The target is an acetyltransferase (GNAT) family protein from Mesobacillus foraminis.

Target sequence: MVNLNWRPFTFKEMAFFESVVEDSPAWQTVELNGKALSNFIGEWQSIGEWRIWDIEGELAGITFHLETAPSNGKPWLGTMLVKNSMREKGAAHSMIHSLSQELKDKGSSVLFTGIPIAQNTWAEFLSRCGFEQFKTETSEEGTYLILIRPL

Starting nanobody, numbered sequentially along the chain like the target: QVQLQESGGGSVQAGGSLKLSCAASGRTFSTYAMGWFRQAPGQDREFVATISSDGILHYADSVKGRFTISRDNAKNTGYLQMNSLKPEDTAVYYCAAIGGFRYLGTSGSLYWGQGTQVTVSS

Modelled complex:
């Protein structure tokens, strides 16, 4: 129904990325943890793909995903950020659906993600997007809830 | 936090072998996934191989059957055995330590070594 498009993120669009990070203070605190945003993007860009998304011609959000995560060789959704003005319009669900269909078409049967165990709001949100709780894992960096989305 | 140093690069004839090492210092290496990536001039850095903290292996299709990744957690060292080398394998090889990779991709840690040159002559 909605006209959803994406393209690979480039640093020419850094101002938009910064604006979405400003809209996402919990992500900024938990995920950036004091790193400069441009360095963070560049480091992870070597391992996976950052995408910029638009809905009906309006920029809507940013995602990061891996097709082959080092932990288990499976696809992983690493980041999903939605501009405040685009929230409550189904943008996140549409973006996850689009990515999931692409991965399915490439032969994948599941999409993984993980969140800090204390982020109940994120778990509830991901559940509404079709993710199911899978297991918990503990590392030196904390305890995480791993979720899967059947494709 | 984790510092990585590659060694074992060099020049070799096609068909030859090299073994790269990645020595880690700082935090406990055994809780990280470890990977090898490579970058040829004018190309993006590309995935070569990973080994998870639990020993799960994954290889790029271009190196399957020729390269073997391994790790020795007691020595905080990872390895890449490269056999049947081809000129297309010529690149700077980077070791990576990857913590928290299975999470929102960003709460974990990603550490890179300085790189070691591998050159394969025809």
């Amino acid at each position: 129904m909605v006209n959803l498009n994406w393209r690979p993120f480039t640093f020419k669009e850094m101002a938009f990325f910064e604006s979405v990070v400003e809209d996402s203070p919990a992500w900024q605190t938990v995920e950036l943890n004091g790193k400069a945003l441009s360095n963070f993007i560049g480091e992870w860009q070597s391992i996976g793909e950052w995408r910029i998304w638009d809905i009906e011609g309006e920029l809507a959000g940013i995602t990061f995903h891996l097709e082959t995560a080092p932990s288990n060789g499976k696809p992983w959704l690493g980041t999903m950020l939605v501009k405040n003005s685009m929230r409550e319009k189904g943008a996140a669900h549409s973006m996850i659906h689009s990515l999931s269909q692409e991965l399915k078409d490439k032969g994948s049967s599941v999409l993984f993600t993980g969140i800090p165990i204390a982020q109940n709001t994120w778990a509830e949100f991901l559940s509404r997007c079709g993710f199911e709780q899978f297991k918990t894992e503990t590392s030196e960096e904390g305890t995480y809830l791993i979720l899967i989305r059947p494709l | 936090q984790v510092q990585l140093q590659e060694s074992g690069g060099g020049s070799v004839q096609a068909g030859g072998s090299l073994k790269l090492s990645c020595a880690a210092s700082g935090r406990t290496f055994s809780t990280y996934a470890m990977g090898w990536f490579r970058q040829a001039p004018g190309q993006d850095r590309e995935f070569v191989a990973t080994i998870s903290s639990d020993g799960i292996l994954h290889y790029a299709d271009s190196v399957k059957g020729r390269f073997t990744i391994s790790r020795d957690n007691a020595k905080n060292t990872g390895y890449l055995q490269m056999n049947s080398l081809k000129p297309e394998d010529t690149a700077v090889y980077y070791c990576a330590a990857i913590g928290g990779f299975r999470y929102l991709g960003t709460s974990g840690s990603l550490y890179w070594g300085q790189g070691t040159q591998v050159t394969v002559s025809s």

All structures and binding outcomes here are computed, and none has been measured.

What happens with G100P+T106G, both in the binder's CDR3? The pair is predicted to be advantageous and becomes the running best. Proline restricts the backbone and only grazes target S71 and E137, while glycine frees it and gives up threonine's packing on target F40. The pose shifts, and binder Y32 and R102 gain hydrogen bonds to target E141 and S71, respectively. Neither substitution can be credited alone.

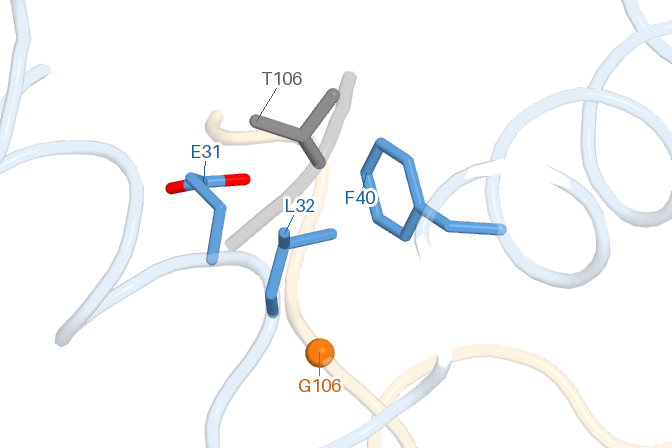
T106G near target E31, L32 and F40, with the old binder laid onto the new pose; the old side chain is gray, the new orange and the target's residues blue. Only one of the repeated predictions is pictured each time, with dashes for its possible hydrogen bonds; only those that persist from model to model count as bonds in the text.

How does Y32K+G105R, spanning CDR1 and CDR3, compare? It is predicted to be damaging. Lysine turns tyrosine's hydrogen bond to target E141 into a salt bridge, but arginine loses glycine's backbone hydrogen bond to target E31 and merely brushes its surroundings. Either could be responsible, so a new salt bridge does not guarantee a better design.

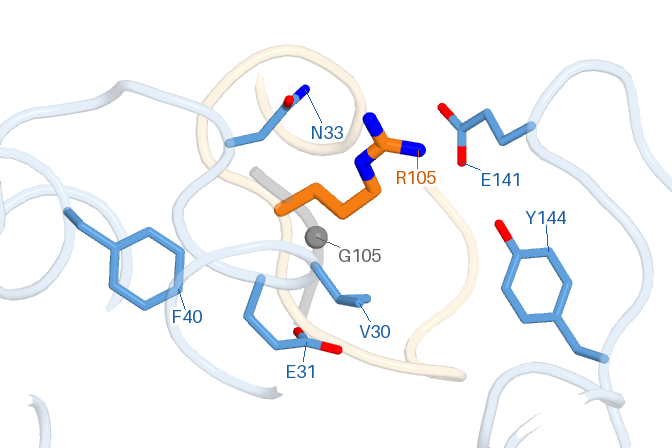
G105R with target V30, E31, N33, F40, E141 and Y144.

And S107W, in CDR3? This too is predicted to be damaging. Serine makes little contact, whereas tryptophan packs against target W44, F64, L66, W76 and G78. Binder R102, however, loses its bonds to target S71 and E137. The large ring may gain its place at the expense of the rest of the loop.

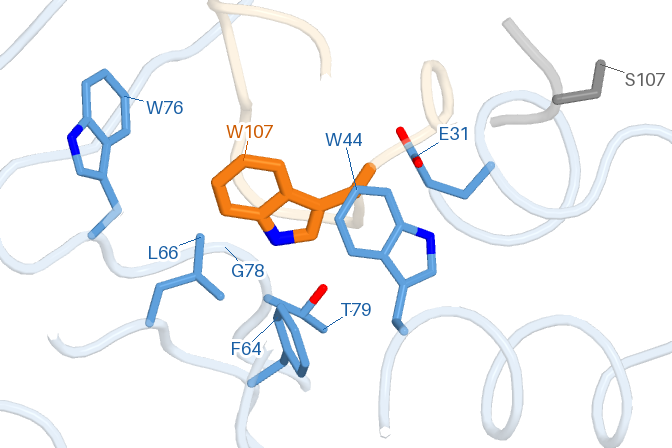
S107W with target E31, W44, F64, L66, W76, G78 and T79, the old binder laid onto the new pose.

What does F101H do in the same loop? The substitution is predicted to be tolerated, with no real change, and the running best stands. Phenylalanine rests on target Y144; histidine instead lies against W76, E137 and I146 and hydrogen-bonds to E137. Either flat ring seems to suit this partly polar patch.

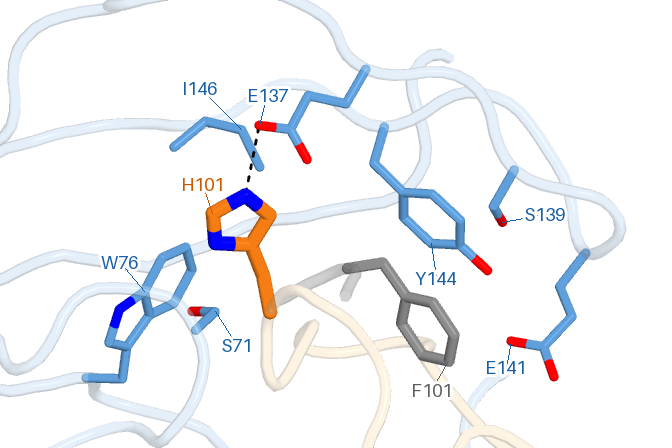
F101H with target S71, W76, E137, S139, E141, Y144 and I146.

How does S52H fare in CDR2? It is predicted to be damaging. Histidine keeps serine's packing on target S71 and adds a hydrogen bond to its backbone, but binder R102 loses its own bond to S71, and binder F101 leaves target Y144. The larger residue perhaps crowds CDR3.

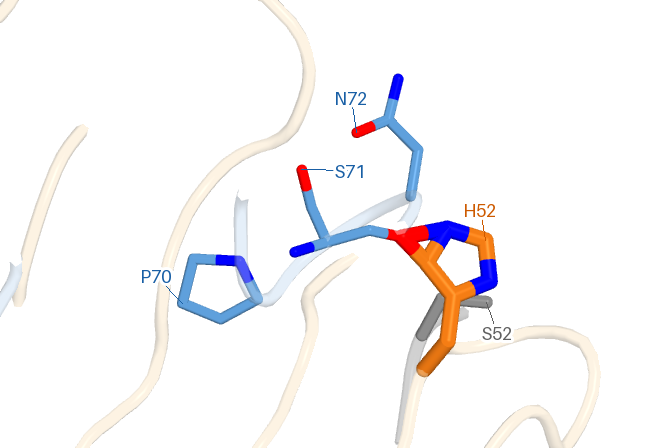
S52H with target P70, S71 and N72.

What about Y103M, back in CDR3? The prediction is that it is damaging. Tyrosine packs on target E31 and Y144 and hydrogen-bonds to Y144. Methionine settles against target G78, G114 and I115, with a backbone bond to G114, which apparently does not make up for the ring and hydroxyl.

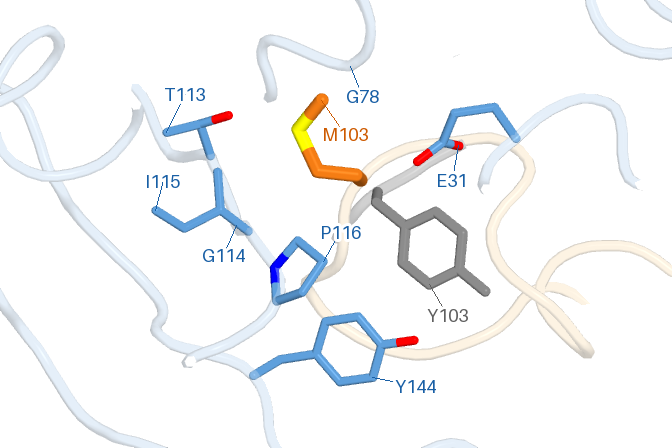
Y103M with target E31, G78, T113, G114, I115, P116 and Y144.

What follows from R102Y, next door? Tyrosine is predicted to be advantageous, and this variant becomes the running best. Arginine's hydrogen bond to target S71 and salt bridge with E137 give way to packing on W44, L66, A69 and W76 and a backbone bond with G114. The pose shifts, and binder P100 now bonds to target S71 through its backbone. An aromatic ring probably suits this hydrophobic cluster better than a charge does.

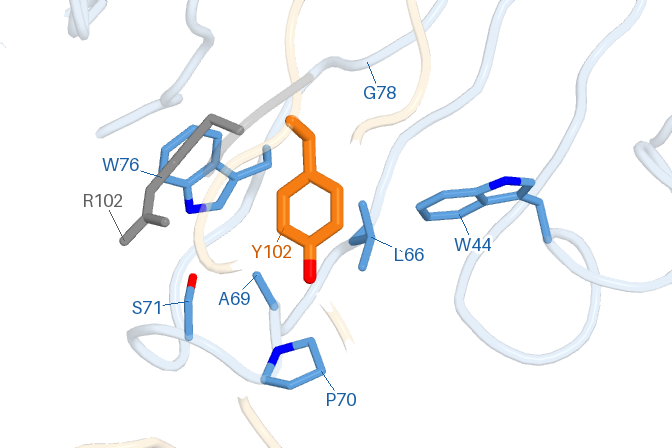
R102Y with target W44, L66, A69, P70, S71, W76 and G78.

What is the effect of L110S, late in CDR3? It is predicted to be damaging. Leucine covers E43, W44 and I47 on a target helix, while serine reaches only W44. The small polar side chain likely leaves hydrophobic surface uncovered.

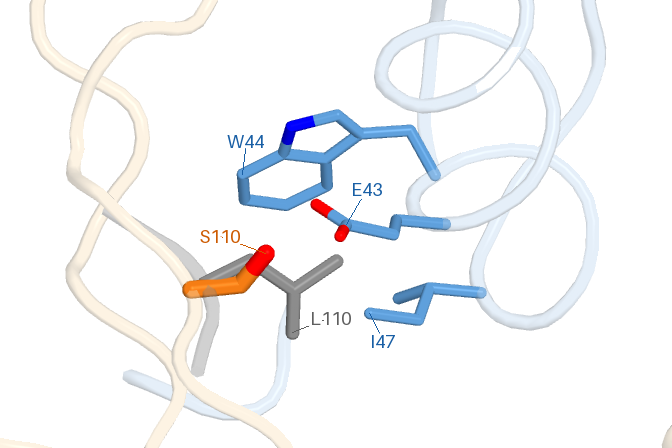
L110S with target E43, W44 and I47.

How does CDR3 respond to L104E? The variant is predicted to be severely damaging. Leucine nestles among target L77, M80, W122 and L126 and forms backbone bonds with M80 and G114. Glutamate replaces all this with a backbone bond to target G78, and the pose shifts. The probable cause is the cost of burying a charge in a hydrophobic pocket.

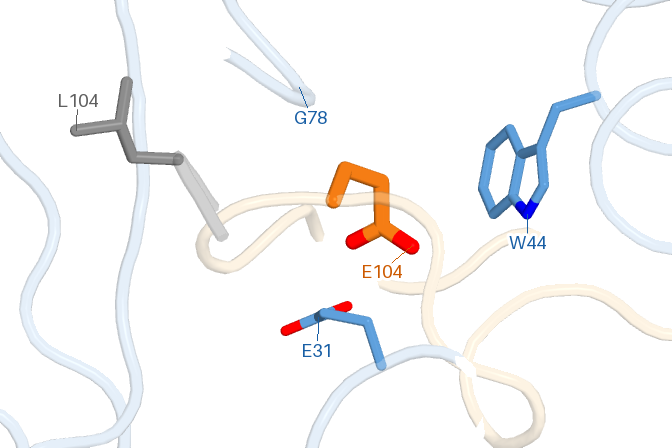
L104E with target E31, W44 and G78, the old binder laid onto the new pose.

And G106W, two positions along? It is predicted to be damaging. Glycine's backbone hydrogen-bonds with target T79, whereas tryptophan only skims V30, E31, N33 and E141. The pose moves, and binder Y102 and Y103 lose hydrogen bonds. Such a close backbone approach may leave no room for a side chain.

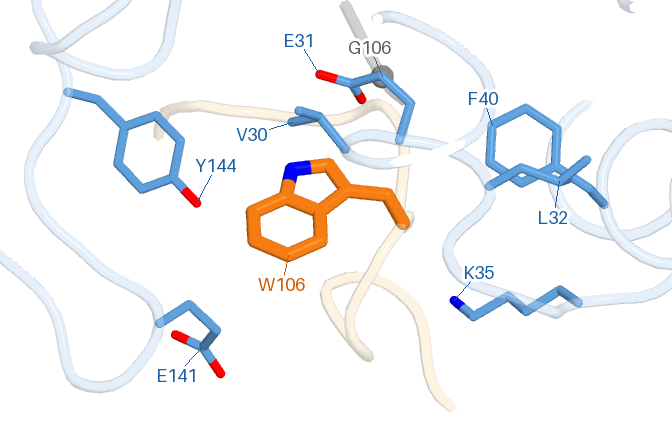
G106W with target V30, E31, L32, K35, F40, E141 and Y144, the old binder laid onto the new pose.

Where does A33S, in CDR1, lead? It is predicted to be advantageous and joins the running best. Alanine and serine both pack on target P70, so the local contacts do not explain the gain. Elsewhere, binder H58 comes to rest on P70, and binder framework residue W112 bonds to the backbone of target E43, suggesting a subtle resettling.

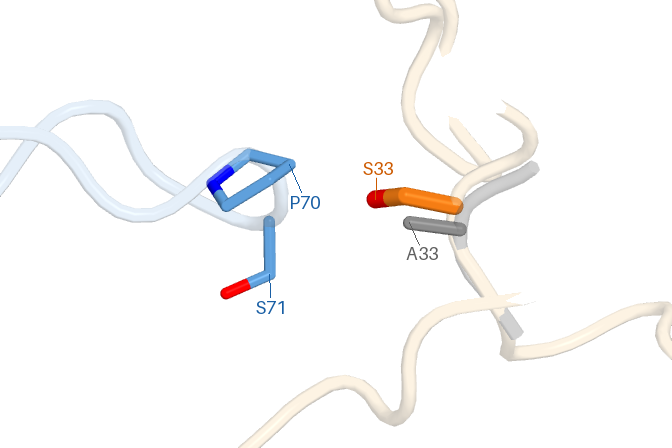
A33S with target P70 and S71.

What comes of F101P+S109K, both in CDR3? Together they are predicted to be highly damaging. Phenylalanine now packs on target W76, E137, Y144 and I146, while proline scarcely reaches W76. Lysine packs on target E141, which serine only grazed, but binder P100 and Y102 lose backbone bonds. This variant alone cannot divide the blame.

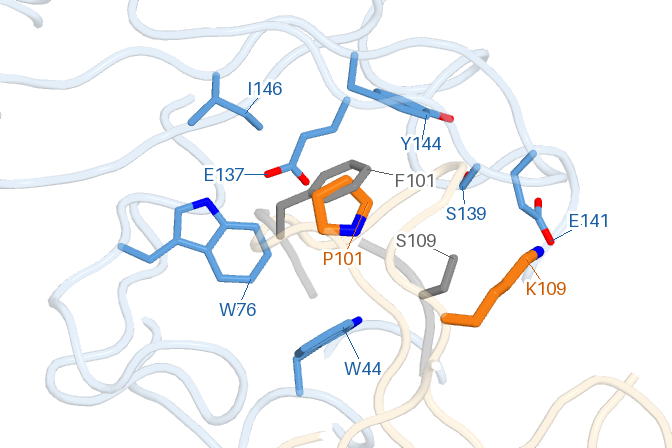
F101P+S109K with target W44, W76, E137, S139, E141, Y144 and I146.

How does Y103M behave in the current running best? Again it is predicted to be damaging. Methionine packs on target G114 and I115 but gives up tyrosine's hydrogen bond to E31 and its packing on E31 and Y144. Binder Y102 and L104 each lose a backbone bond too. Both backgrounds point to the value of a ring that can also hydrogen-bond.

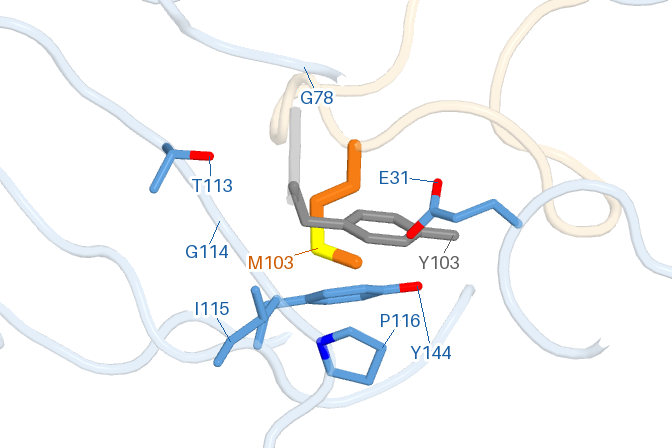
Y103M with target E31, G78, T113, G114, I115, P116 and Y144.

What does F101P do by itself? It is predicted to be severely damaging, enough to account for the earlier pair's result without S109K. Proline packs on target L66 and W76 but loses phenylalanine's contacts with E137, Y144 and I146, and the pose shifts. Unlike histidine, it offers no aromatic ring, and following binder P100 it may overconstrain the loop.

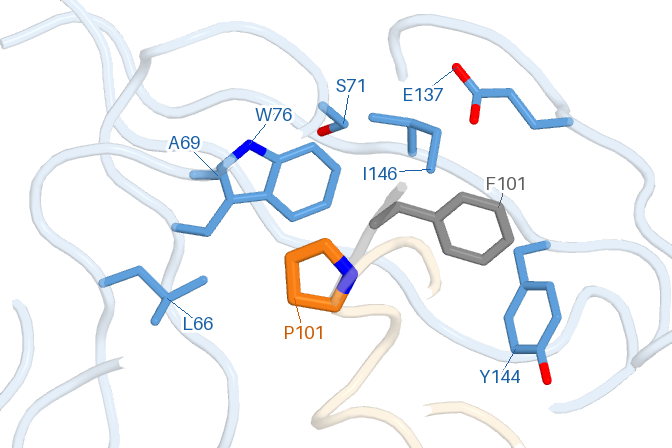
F101P with target L66, A69, S71, W76, E137, Y144 and I146.

What if S33A+G106T restores the starting residues at these CDR1 and CDR3 positions? The combination is predicted to be strongly damaging. Alanine still packs on target P70, though binder H58 no longer does. Threonine leans on target V30 and E31 in place of glycine's backbone bond with T79, and binder L104 loses its bond with target M80. Alanine alone marked a more modest difference, so threonine probably adds to the harm.

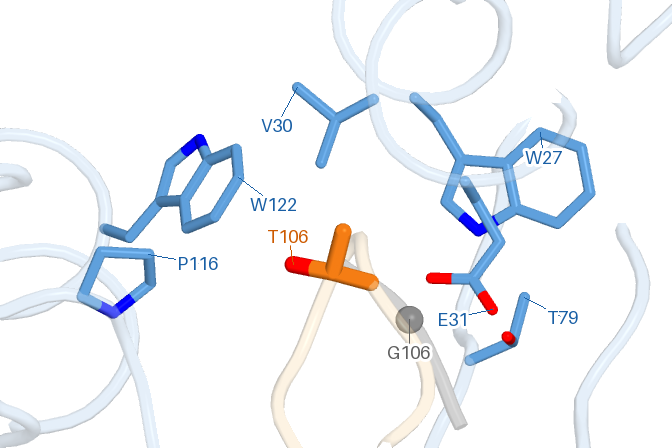
G106T with target W27, V30, E31, T79, P116 and W122.

The overall best carries A33S+G100P+R102Y+T106G and is predicted to be far better than the start, with a confidently modelled interface.

Its sequence is: QVQLQESGGGSVQAGGSLKLSCAASGRTFSTYSMGWFRQAPGQDREFVATISSDGILHYADSVKGRFTISRDNAKNTGYLQMNSLKPEDTAVYYCAAIGPFYYLGGSGSLYWGQGTQVTVSS

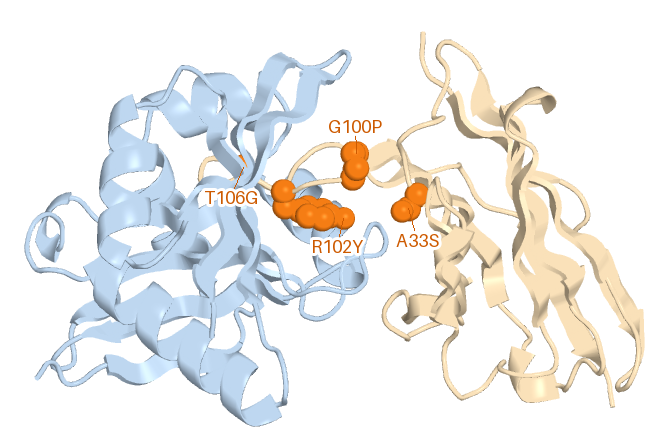
The whole final complex, target pale blue and binder pale orange, with side chains that differ from the start as orange spheres.

For this target, the predictions favor a CDR3 that combines hydrophobic packing with backbone hydrogen bonds. They favor a flat ring at binder position 101 against target W76 and I146, tyrosine at 102 against W44, L66 and W76, and tyrosine at 103 reaching E31 and Y144. Leucine suits binder position 104, in the pocket around target M80, W122 and L126, and position 110, on the helix bearing W44 and I47. Small residues are preferred nearby: glycine at binder position 106 beside target T79, and serine at 33, 52 and 107. Proline at 100 belongs to the best design but was never tested alone.

The predictions disfavor a negative charge at binder position 104, proline at 101, methionine at 103, serine at 110 and added bulk at 52, 106 or 107. A substitution's new contacts appear to help only when CDR3 as a whole stays well seated.